User: An arginine on this Stappiaceae chorismate mutase sits among aromatic, aliphatic and acidic side chains of a 63-residue minibinder.

The target is: MLKSIPLTALAVSLLAATVTPGWAAPDKLFGAINERLSFMQSVAAWKADNDKPVEDLPREKVVLDAAREKAVENGLSADNVTLFFQAQIDAAKDIQTCWIERWESGEARPQNVPDLIKDVRPELLRLGNEILTLLAESPVESSDQQAFTEALTVECLSDGSKSALFEGLVDVHD

The starting binder is: DDDDEMTEEDEEYLEEVRRLMQRFMETDDDDIFEELISLIDSINNISRRARRIVFSLLLLLEF

Modelled complex:
Amino acid sequence: MLKSIPLTALAVSLLAATVTPGWAAPDKLFGAINERLSFMQSVAAWKADNDKPVEDLPREKVVLDAAREKAVENGLSADNVTLFFQAQIDAAKDIQTCWIERWESGEARPQNVPDLIKDVRPELLRLGNEILTLLAESPVESSDQQAFTEALTVECLSDGSKSALFEGLVDVHD
Amino acid sequence: DDDDEMTEEDEEYLEEVRRLMQRFMETDDDDIFEELISLIDSINNISRRARRIVFSLLLLLEF
Repeated sequence: MLKSIPLTALAVSLLAATVTPGWAAPDKLFGAINERLSFMQSVAAWKADNDKPVEDLPREKVVLDAAREKAVENGLSADNVTLFFQAQIDAAKDIQTCWIERWESGEARPQNVPDLIKDVRPELLRLGNEILTLLAESPVESSDQQAFTEALTVECLSDGSKSALFEGLVDVHD
Repeated sequence: DDDDEMTEEDEEYLEEVRRLMQRFMETDDDDIFEELISLIDSINNISRRARRIVFSLLLLLEF
């Protein structure tokens, strides 16, 4: 038997008094999106060093199909969750391409690039799971757009990419 | 059906998905990714419970 009541006396009273239990402010979601994108410079450096392409459409399709299925499982809008994941993929590719072009133009590569396998992928895994959890808990409204734009501080992330990401987040709970 | 216990076939499928995912994440080897894709083509042969786990794993692919 799963226990669904953590506190006996307070749970009864608070449940009756709270209209929207479990909803969280979206600032943690915005931060997690920004943090995951912040690794894309390191990913780009690794891909450049290993002659790997930035774009990988078969892998991207697998992720998008899984995102749609997870949206259905969680009662979220499958179309909007798919748009959000597509926007994340596009933003990641644009950040990576932007850095690779800057390095090809003569800008110095970062020194001490973290190892993709050992250091970066565990963080991408953690953040991907965190984003999924927060997406389900944190409704995003049109009035959040300024806060979202301010939270996205990653270099090489365009205003267009920020707009596309936000469009996917709005109404994900519809 | 949400109360299905995992069959031995479901567990073998999941173990192979996890194995290929781990190897791919450790190597970025395209041949291993192709093996993963080939395995996923049969995803409808396993239980709904096992499929949910597979999709959770697949979301972990880098993009």

How do they meet?

Model: That arginine is the target's Arg59, touched by binder Phe24, Asp28, Phe33 and Leu61. The binder's third helix lies along target Val62 to Glu73, and its tail reaches target Arg36 and Arg121. Every structure and binding effect here is computed, not measured.

User: As a first step, how does Phe63Gln compare with the start in affinity? This terminal phenylalanine rests against target Arg36, Val63, Phe85, Gln88 and Ile89.

Model: It is predicted to match the start closely, so the start remains the current lead. Glutamine instead meets target Met40, Val43 and Leu124 and hydrogen-bonds to Lys47 and, through its backbone, Arg121, perhaps an even trade.

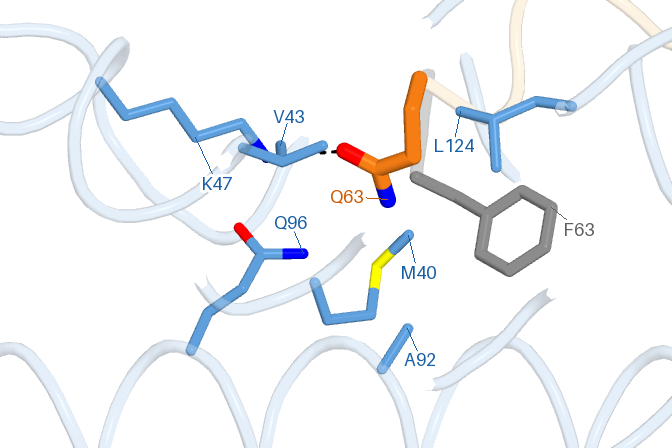
Phe63Gln, with the old binder overlaid on the new pose, shows the old side chain in gray, the new in orange, and target residues including Met40, Val43 and Lys47 in blue. Each close-up shows one of several predicted models, with close polar atoms joined by dashes; the description keeps to bonds found in a majority of the models.

User: Would Glu62Met raise or lower binding? This tail glutamate forms a salt bridge with target Arg121 and touches Leu124.

Model: Lower it, the prediction says. Methionine settles against target Val63 and Ile89 and the binder shifts, its third helix losing contacts with target Ala66 and Glu73. That rearrangement may outweigh the new packing.

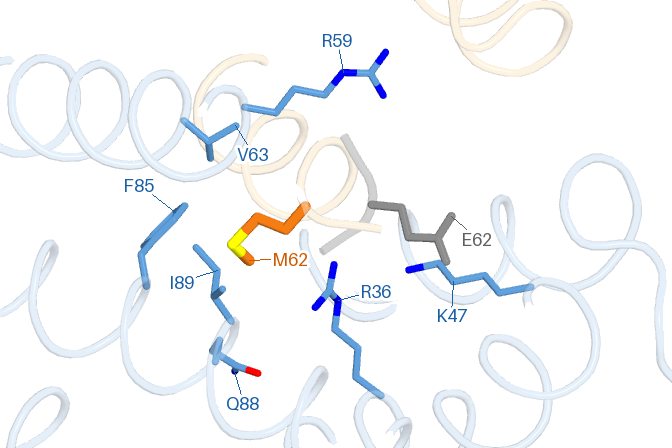
Glu62Met is shown with target Arg36, Val63 and Ile89.

User: What does Arg52Ser do to binding? The arginine, in the third helix, lies against target Glu73.

Model: It strengthens predicted binding and gives a new lead. Serine hydrogen-bonds to target Lys70 and Glu73, and its backbone also bonds to Lys70. A short polar side chain probably suits this close approach.

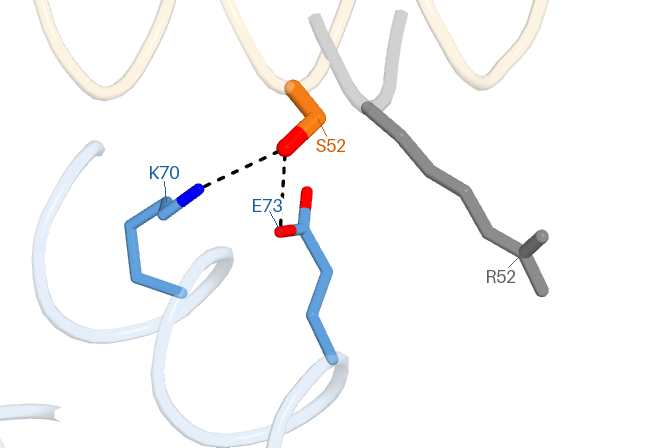
Arg52Ser is shown with target Lys70 and Glu73.

User: Is combining Met25Glu, Phe33Leu, Leu59Val and Glu62Trp worth pursuing? In the current lead, Met25 touches target Arg121; Phe33 meets Pro58, Arg59 and Val62; Leu59 meets Ala66 and Ala67; and Glu62 meets Arg36 and Val63.

Model: No, it is predicted to bind far worse. No reliable pose emerges, so contacts cannot explain the loss, and no single mutation can be blamed.

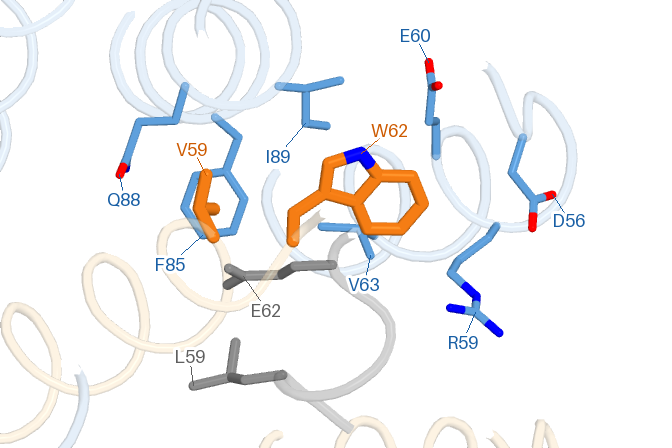
Glu62Trp and Leu59Val appear with target Arg59, Val63 and Phe85.

User: Do Leu59Ile and Phe63Asp strengthen the binder's hold? Leu59 touches target Ala66 and Ala67, while Phe63 now rests on Met40 and Ala92.

Model: Yes, modelled binding improves, and both carry forward. Isoleucine keeps the alanines and adds target Lys70, Phe85 and Leu132, while aspartate forms salt bridges with target Arg59 and Arg121. Fuller hydrophobic packing, charge pairing or both could be responsible.

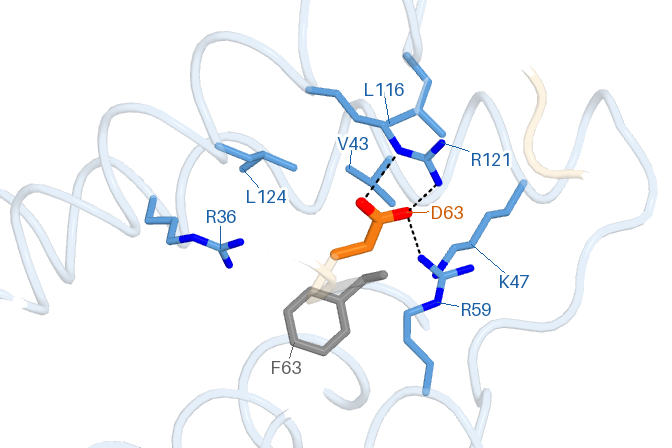
Phe63Asp appears with target Lys47, Arg59 and Arg121.

User: How does a variant with Asp1Ser, Glu8Pro, Ile43Lys and Phe55Leu compare with the current lead? Only Phe55, in the third helix, steadily touches the target, at Ala66, Glu69 and Lys70.

Model: It is predicted to outperform the lead, and replaces it. Leucine keeps those partners, and the other new residues make no lasting contact. Binder Arg51 gains a salt bridge with target Glu69, and binder Leu58 reaches Ala66. Leucine may let the helix seat better, though this step does not isolate it.

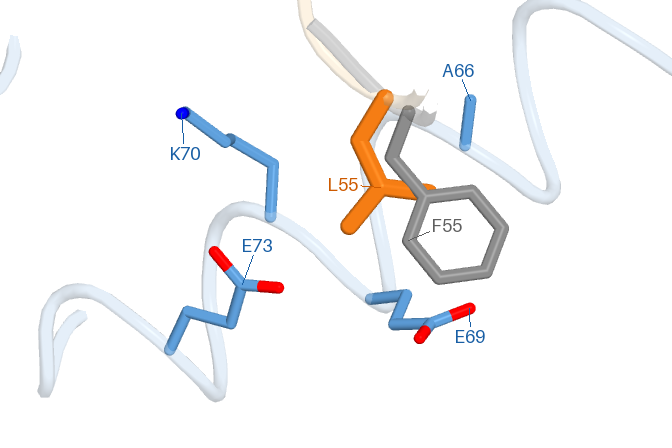
Phe55Leu is shown with target Ala66, Glu69 and Lys70.

User: Would Leu55Ile with Leu61Phe raise or lower binding? Leu55 has the partners just described, and Leu61 lies against target Arg59 with a backbone hydrogen bond to it.

Model: They are expected to lower it. Isoleucine loses target Ala66, and phenylalanine only grazes Arg59, Val62 and Val63, without the backbone bond. Both remain hydrophobic, which suggests a problem of shape at one or both positions.

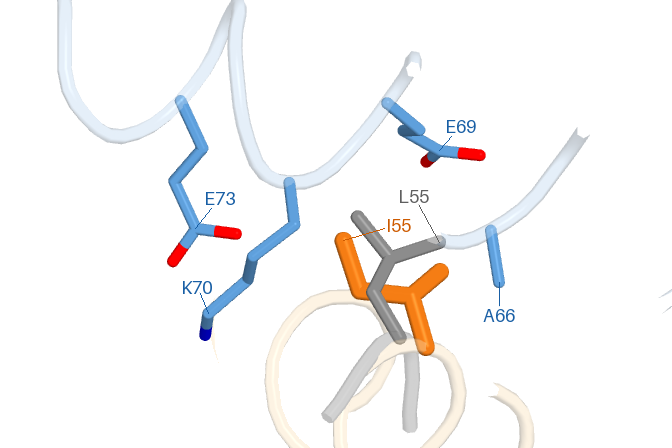
Leu55Ile is shown with target Ala66, Glu69 and Lys70.

User: What does Leu60Asn do? This third-helix leucine sits against target Leu125, Gly128 and Asn129.

Model: Nothing notable; predicted binding holds steady, and the lead stays. Asparagine still touches target Leu125 and hydrogen-bonds to Asn129, so this partly polar patch seems to accept either chemistry.

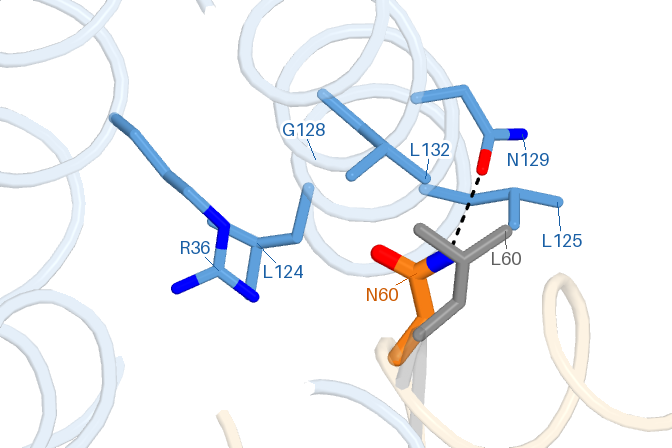
Leu60Asn appears with target Leu125, Gly128 and Asn129.

User: Is Leu55Asp worth pursuing? It replaces the leucine lying on target Ala66, Glu69 and Lys70.

Model: No, its computed binding is worse. Aspartate keeps Ala66 and Lys70 but loses Glu69, as does binder Arg51. A negative charge beside that target glutamate probably repels it, and offers less nonpolar surface too.

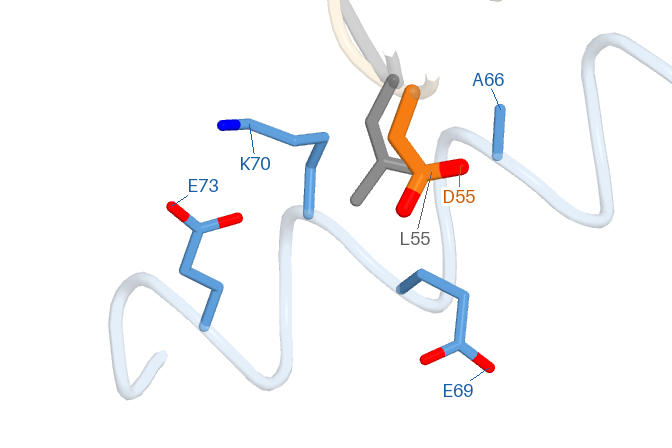
Leu55Asp appears with target Ala66, Glu69 and Lys70.

User: Does Glu26Arg strengthen the hold? This first-helix glutamate only brushes target Ile117.

Model: No, predicted binding stays roughly where it was, and the mutation is not kept. Arginine makes fuller contact with Ile117, apparently too peripheral a gain to matter.

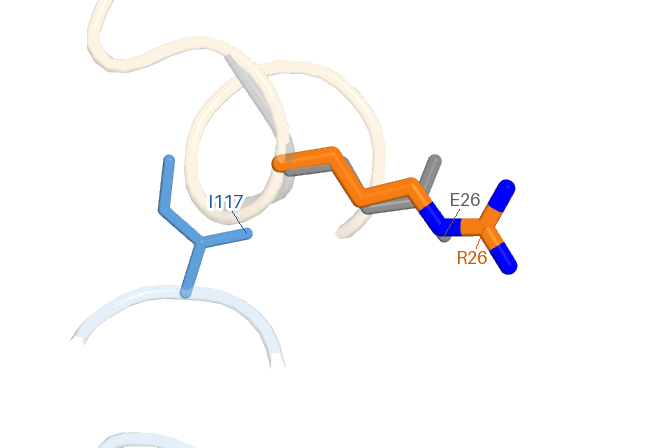
Glu26Arg is shown with target Ile117.

User: How does Phe24Leu compare with the current lead? The ring, on the first helix, leans on target Arg59.

Model: It closely matches the lead in predicted affinity, without displacing it. Leucine also rests on Arg59, suggesting that this contact does not require an aromatic ring.

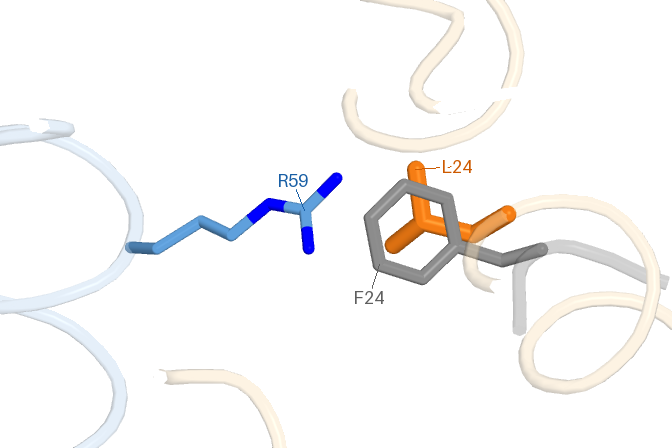
Phe24Leu is shown with target Arg59.

User: Would Arg51Met with Leu55Ile raise or lower binding? Arg51 pairs with target Glu69, and Leu55 covers Ala66, Glu69 and Lys70.

Model: Lower it sharply, by prediction. The binder shifts, with methionine on target Lys70 and Asn74 and isoleucine on Lys70, Ala71, Val81 and Phe85. The salt bridge and binder Ser52's hydrogen bonds vanish. That network may keep the helix in register, but neither mutation is tested alone.

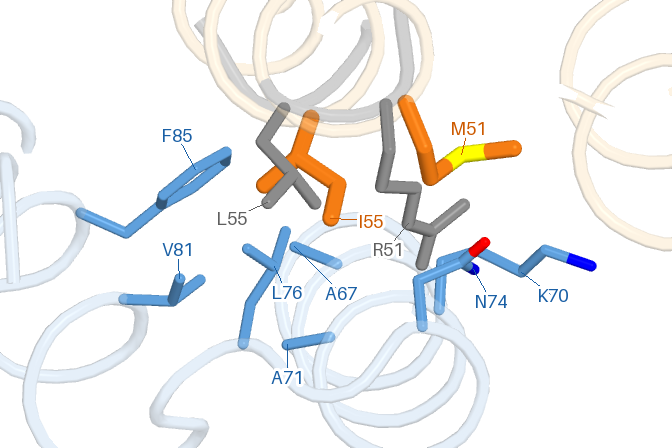
Leu55Ile and Arg51Met, with the old binder overlaid on the new pose, appear with target Lys70, Asn74 and Val81.

User: What does Arg23Glu do? This first-helix arginine has no stable contact with the target.

Model: Nothing notable in modelled binding, so the lead stands. Glutamate finds no partner either, which probably explains why reversing the charge matters so little.

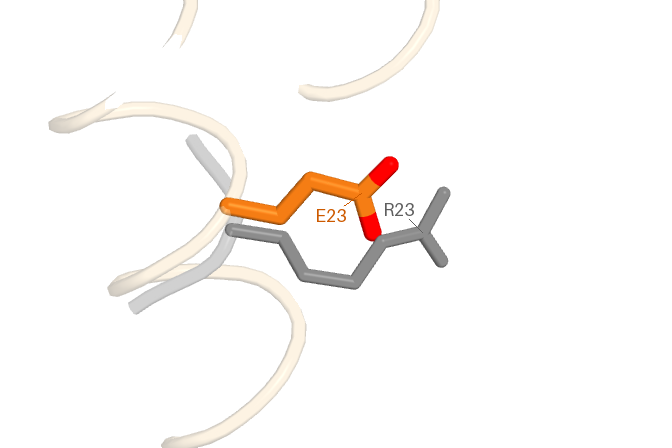
Arg23Glu is shown with no target residue near enough to draw.

User: Is Phe33Met with Ser56Tyr worth pursuing? Phe33, in the second helix, touches target Arg59, and Ser56, in the third, hydrogen-bonds to target Lys70.

Model: No, it is predicted to bind far worse. Methionine keeps Arg59, while tyrosine gives up the Lys70 bond and lies on target Asn129, which binder Leu60 no longer touches. Bulk at position 56 is a plausible cause, though methionine may contribute.

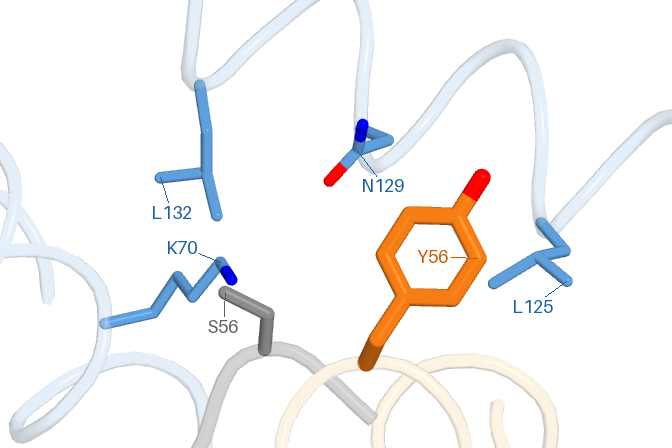
Ser56Tyr appears with target Lys70, Asn129 and Leu132.

User: Do Ser56Trp and Leu58Tyr strengthen the hold? Ser56 bonds to target Lys70, and Leu58 rests on target Val62 and Ala66.

Model: No, predicted binding gets much weaker. There is no dependable pose to read contacts from, so crowding by the large rings is only a guess.

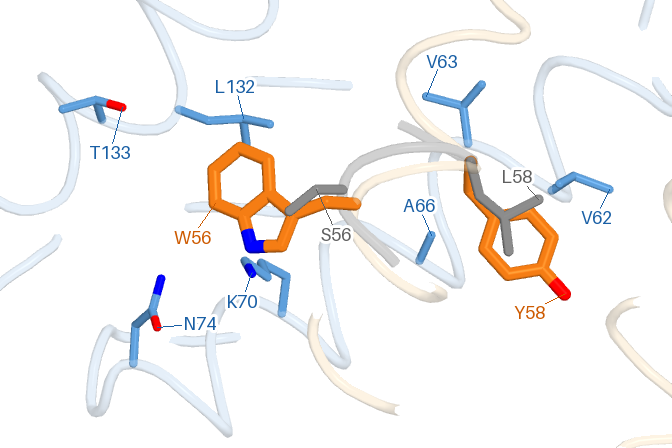
Ser56Trp and Leu58Tyr, laid onto the earlier design's pose, appear with target Val62, Ala66 and Lys70.

User: How does Leu61Lys with Glu62Gly compare with the current lead? Leu61 holds target Arg59, while Glu62 makes a salt bridge and backbone hydrogen bond with target Arg36 and touches Val63 and Ile89.

Model: It falls short in predicted affinity. Lysine hardly reaches Arg59, and glycine only skims Arg36 and Val63. A positive charge beside arginine, lost packing and a floppier tail could each play a part.

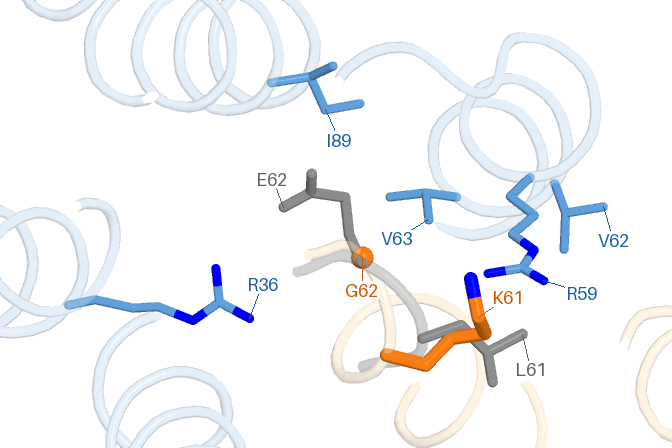
Glu62Gly and Leu61Lys appear with target Arg36, Arg59 and Val63.

User: Would Met25Ala with Leu55Phe raise or lower binding? Met25, in the first helix, lies against target Arg121 and Leu125, and Leu55 against Ala66, Glu69 and Lys70.

Model: They are expected to lower it. Alanine retains a backbone hydrogen bond to Arg121 but loses the packing. Phenylalanine keeps leucine's partners, yet binder Arg51 loses its bridge to target Glu69. That fits the earlier hint that leucine seats better, though shortening Met25 may also cost something.

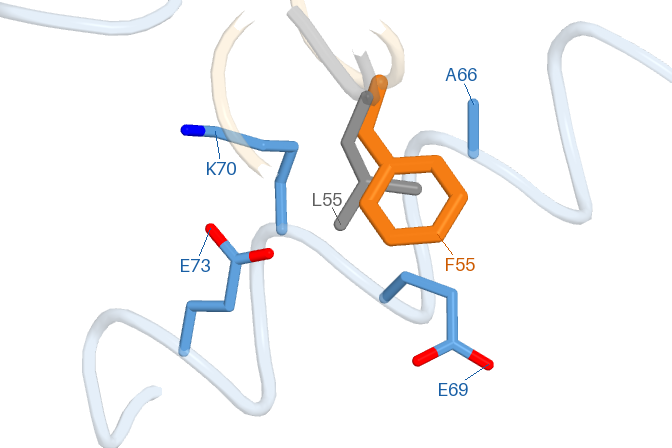
Leu55Phe is shown with target Ala66, Glu69 and Lys70.

User: What do Phe24Tyr and Glu62Ile do? Phe24 leans on target Arg59, and Glu62 engages target Arg36, Val63 and Ile89.

Model: Nothing notable; computed binding holds steady, and neither is kept. Tyrosine adds a hydrogen bond to Arg59. Isoleucine loses the salt bridge but keeps the backbone bond to Arg36 and nestles against target Val63, Phe85 and Ile89. These gains may offset the lost charge pair.

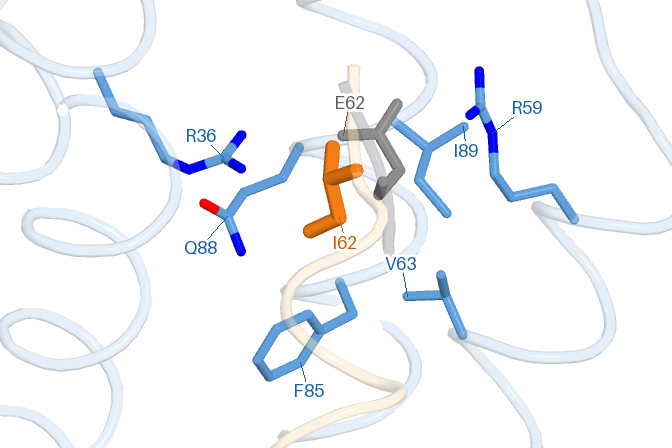
Glu62Ile appears with target Arg36, Val63, Phe85 and Ile89.

User: Which design comes out best overall?

Model: The one carrying Asp1Ser, Glu8Pro, Ile43Lys, Arg52Ser, Phe55Leu, Leu59Ile and Phe63Asp. It is predicted to bind far better than the start, with a confidently modelled interface.

Its sequence is: SDDDEMTPEDEEYLEEVRRLMQRFMETDDDDIFEELISLIDSKNNISRRARSIVLSLLILLED

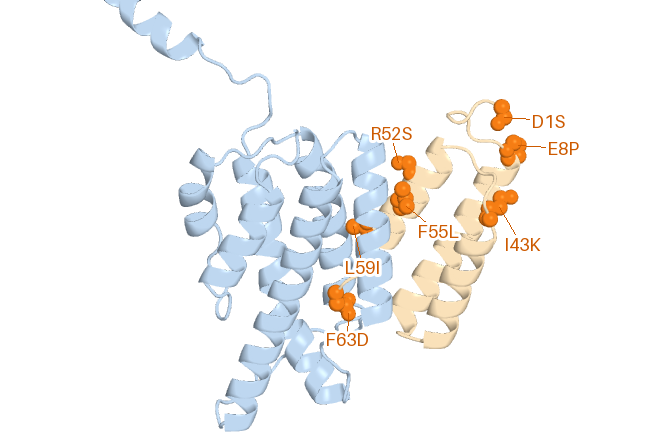
The final complex shows the target in pale blue and the binder in pale orange, with side chains that differ from the start as orange spheres.

User: What does this target want from a binder?

Model: The predictions favor a closely seated third helix with medium-sized aliphatic side chains. Binder Leu55, Leu58 and Ile59 cover the target surface around Val62, Ala66 and Phe85, and Leu61 rests on target Arg59. Beside them, small polar Ser52 and Ser56 hydrogen-bond to target Lys70, while Arg51 pairs with target Glu69. Only Ser52's benefit is shown by a mutation made alone.

They also favor acidic residues facing the target's basic ones, with binder Asp28 and Asp63 both pairing with target Arg59 and Arg121. Binder Met25 adds packing on target Arg121 and Leu125. Position 62 appears to suit glutamate, or isoleucine when accompanied by Tyr24, but not methionine. Binder positions 23, 24, 26 and 60 tolerate the substitutions tried.

The predictions argue against a negative charge at position 55. On the less direct evidence of combined mutations, they also disfavor isoleucine or phenylalanine there, large rings at 56 and 58, phenylalanine or lysine at 61, glycine or tryptophan at 62, and giving up Met25 or Arg51.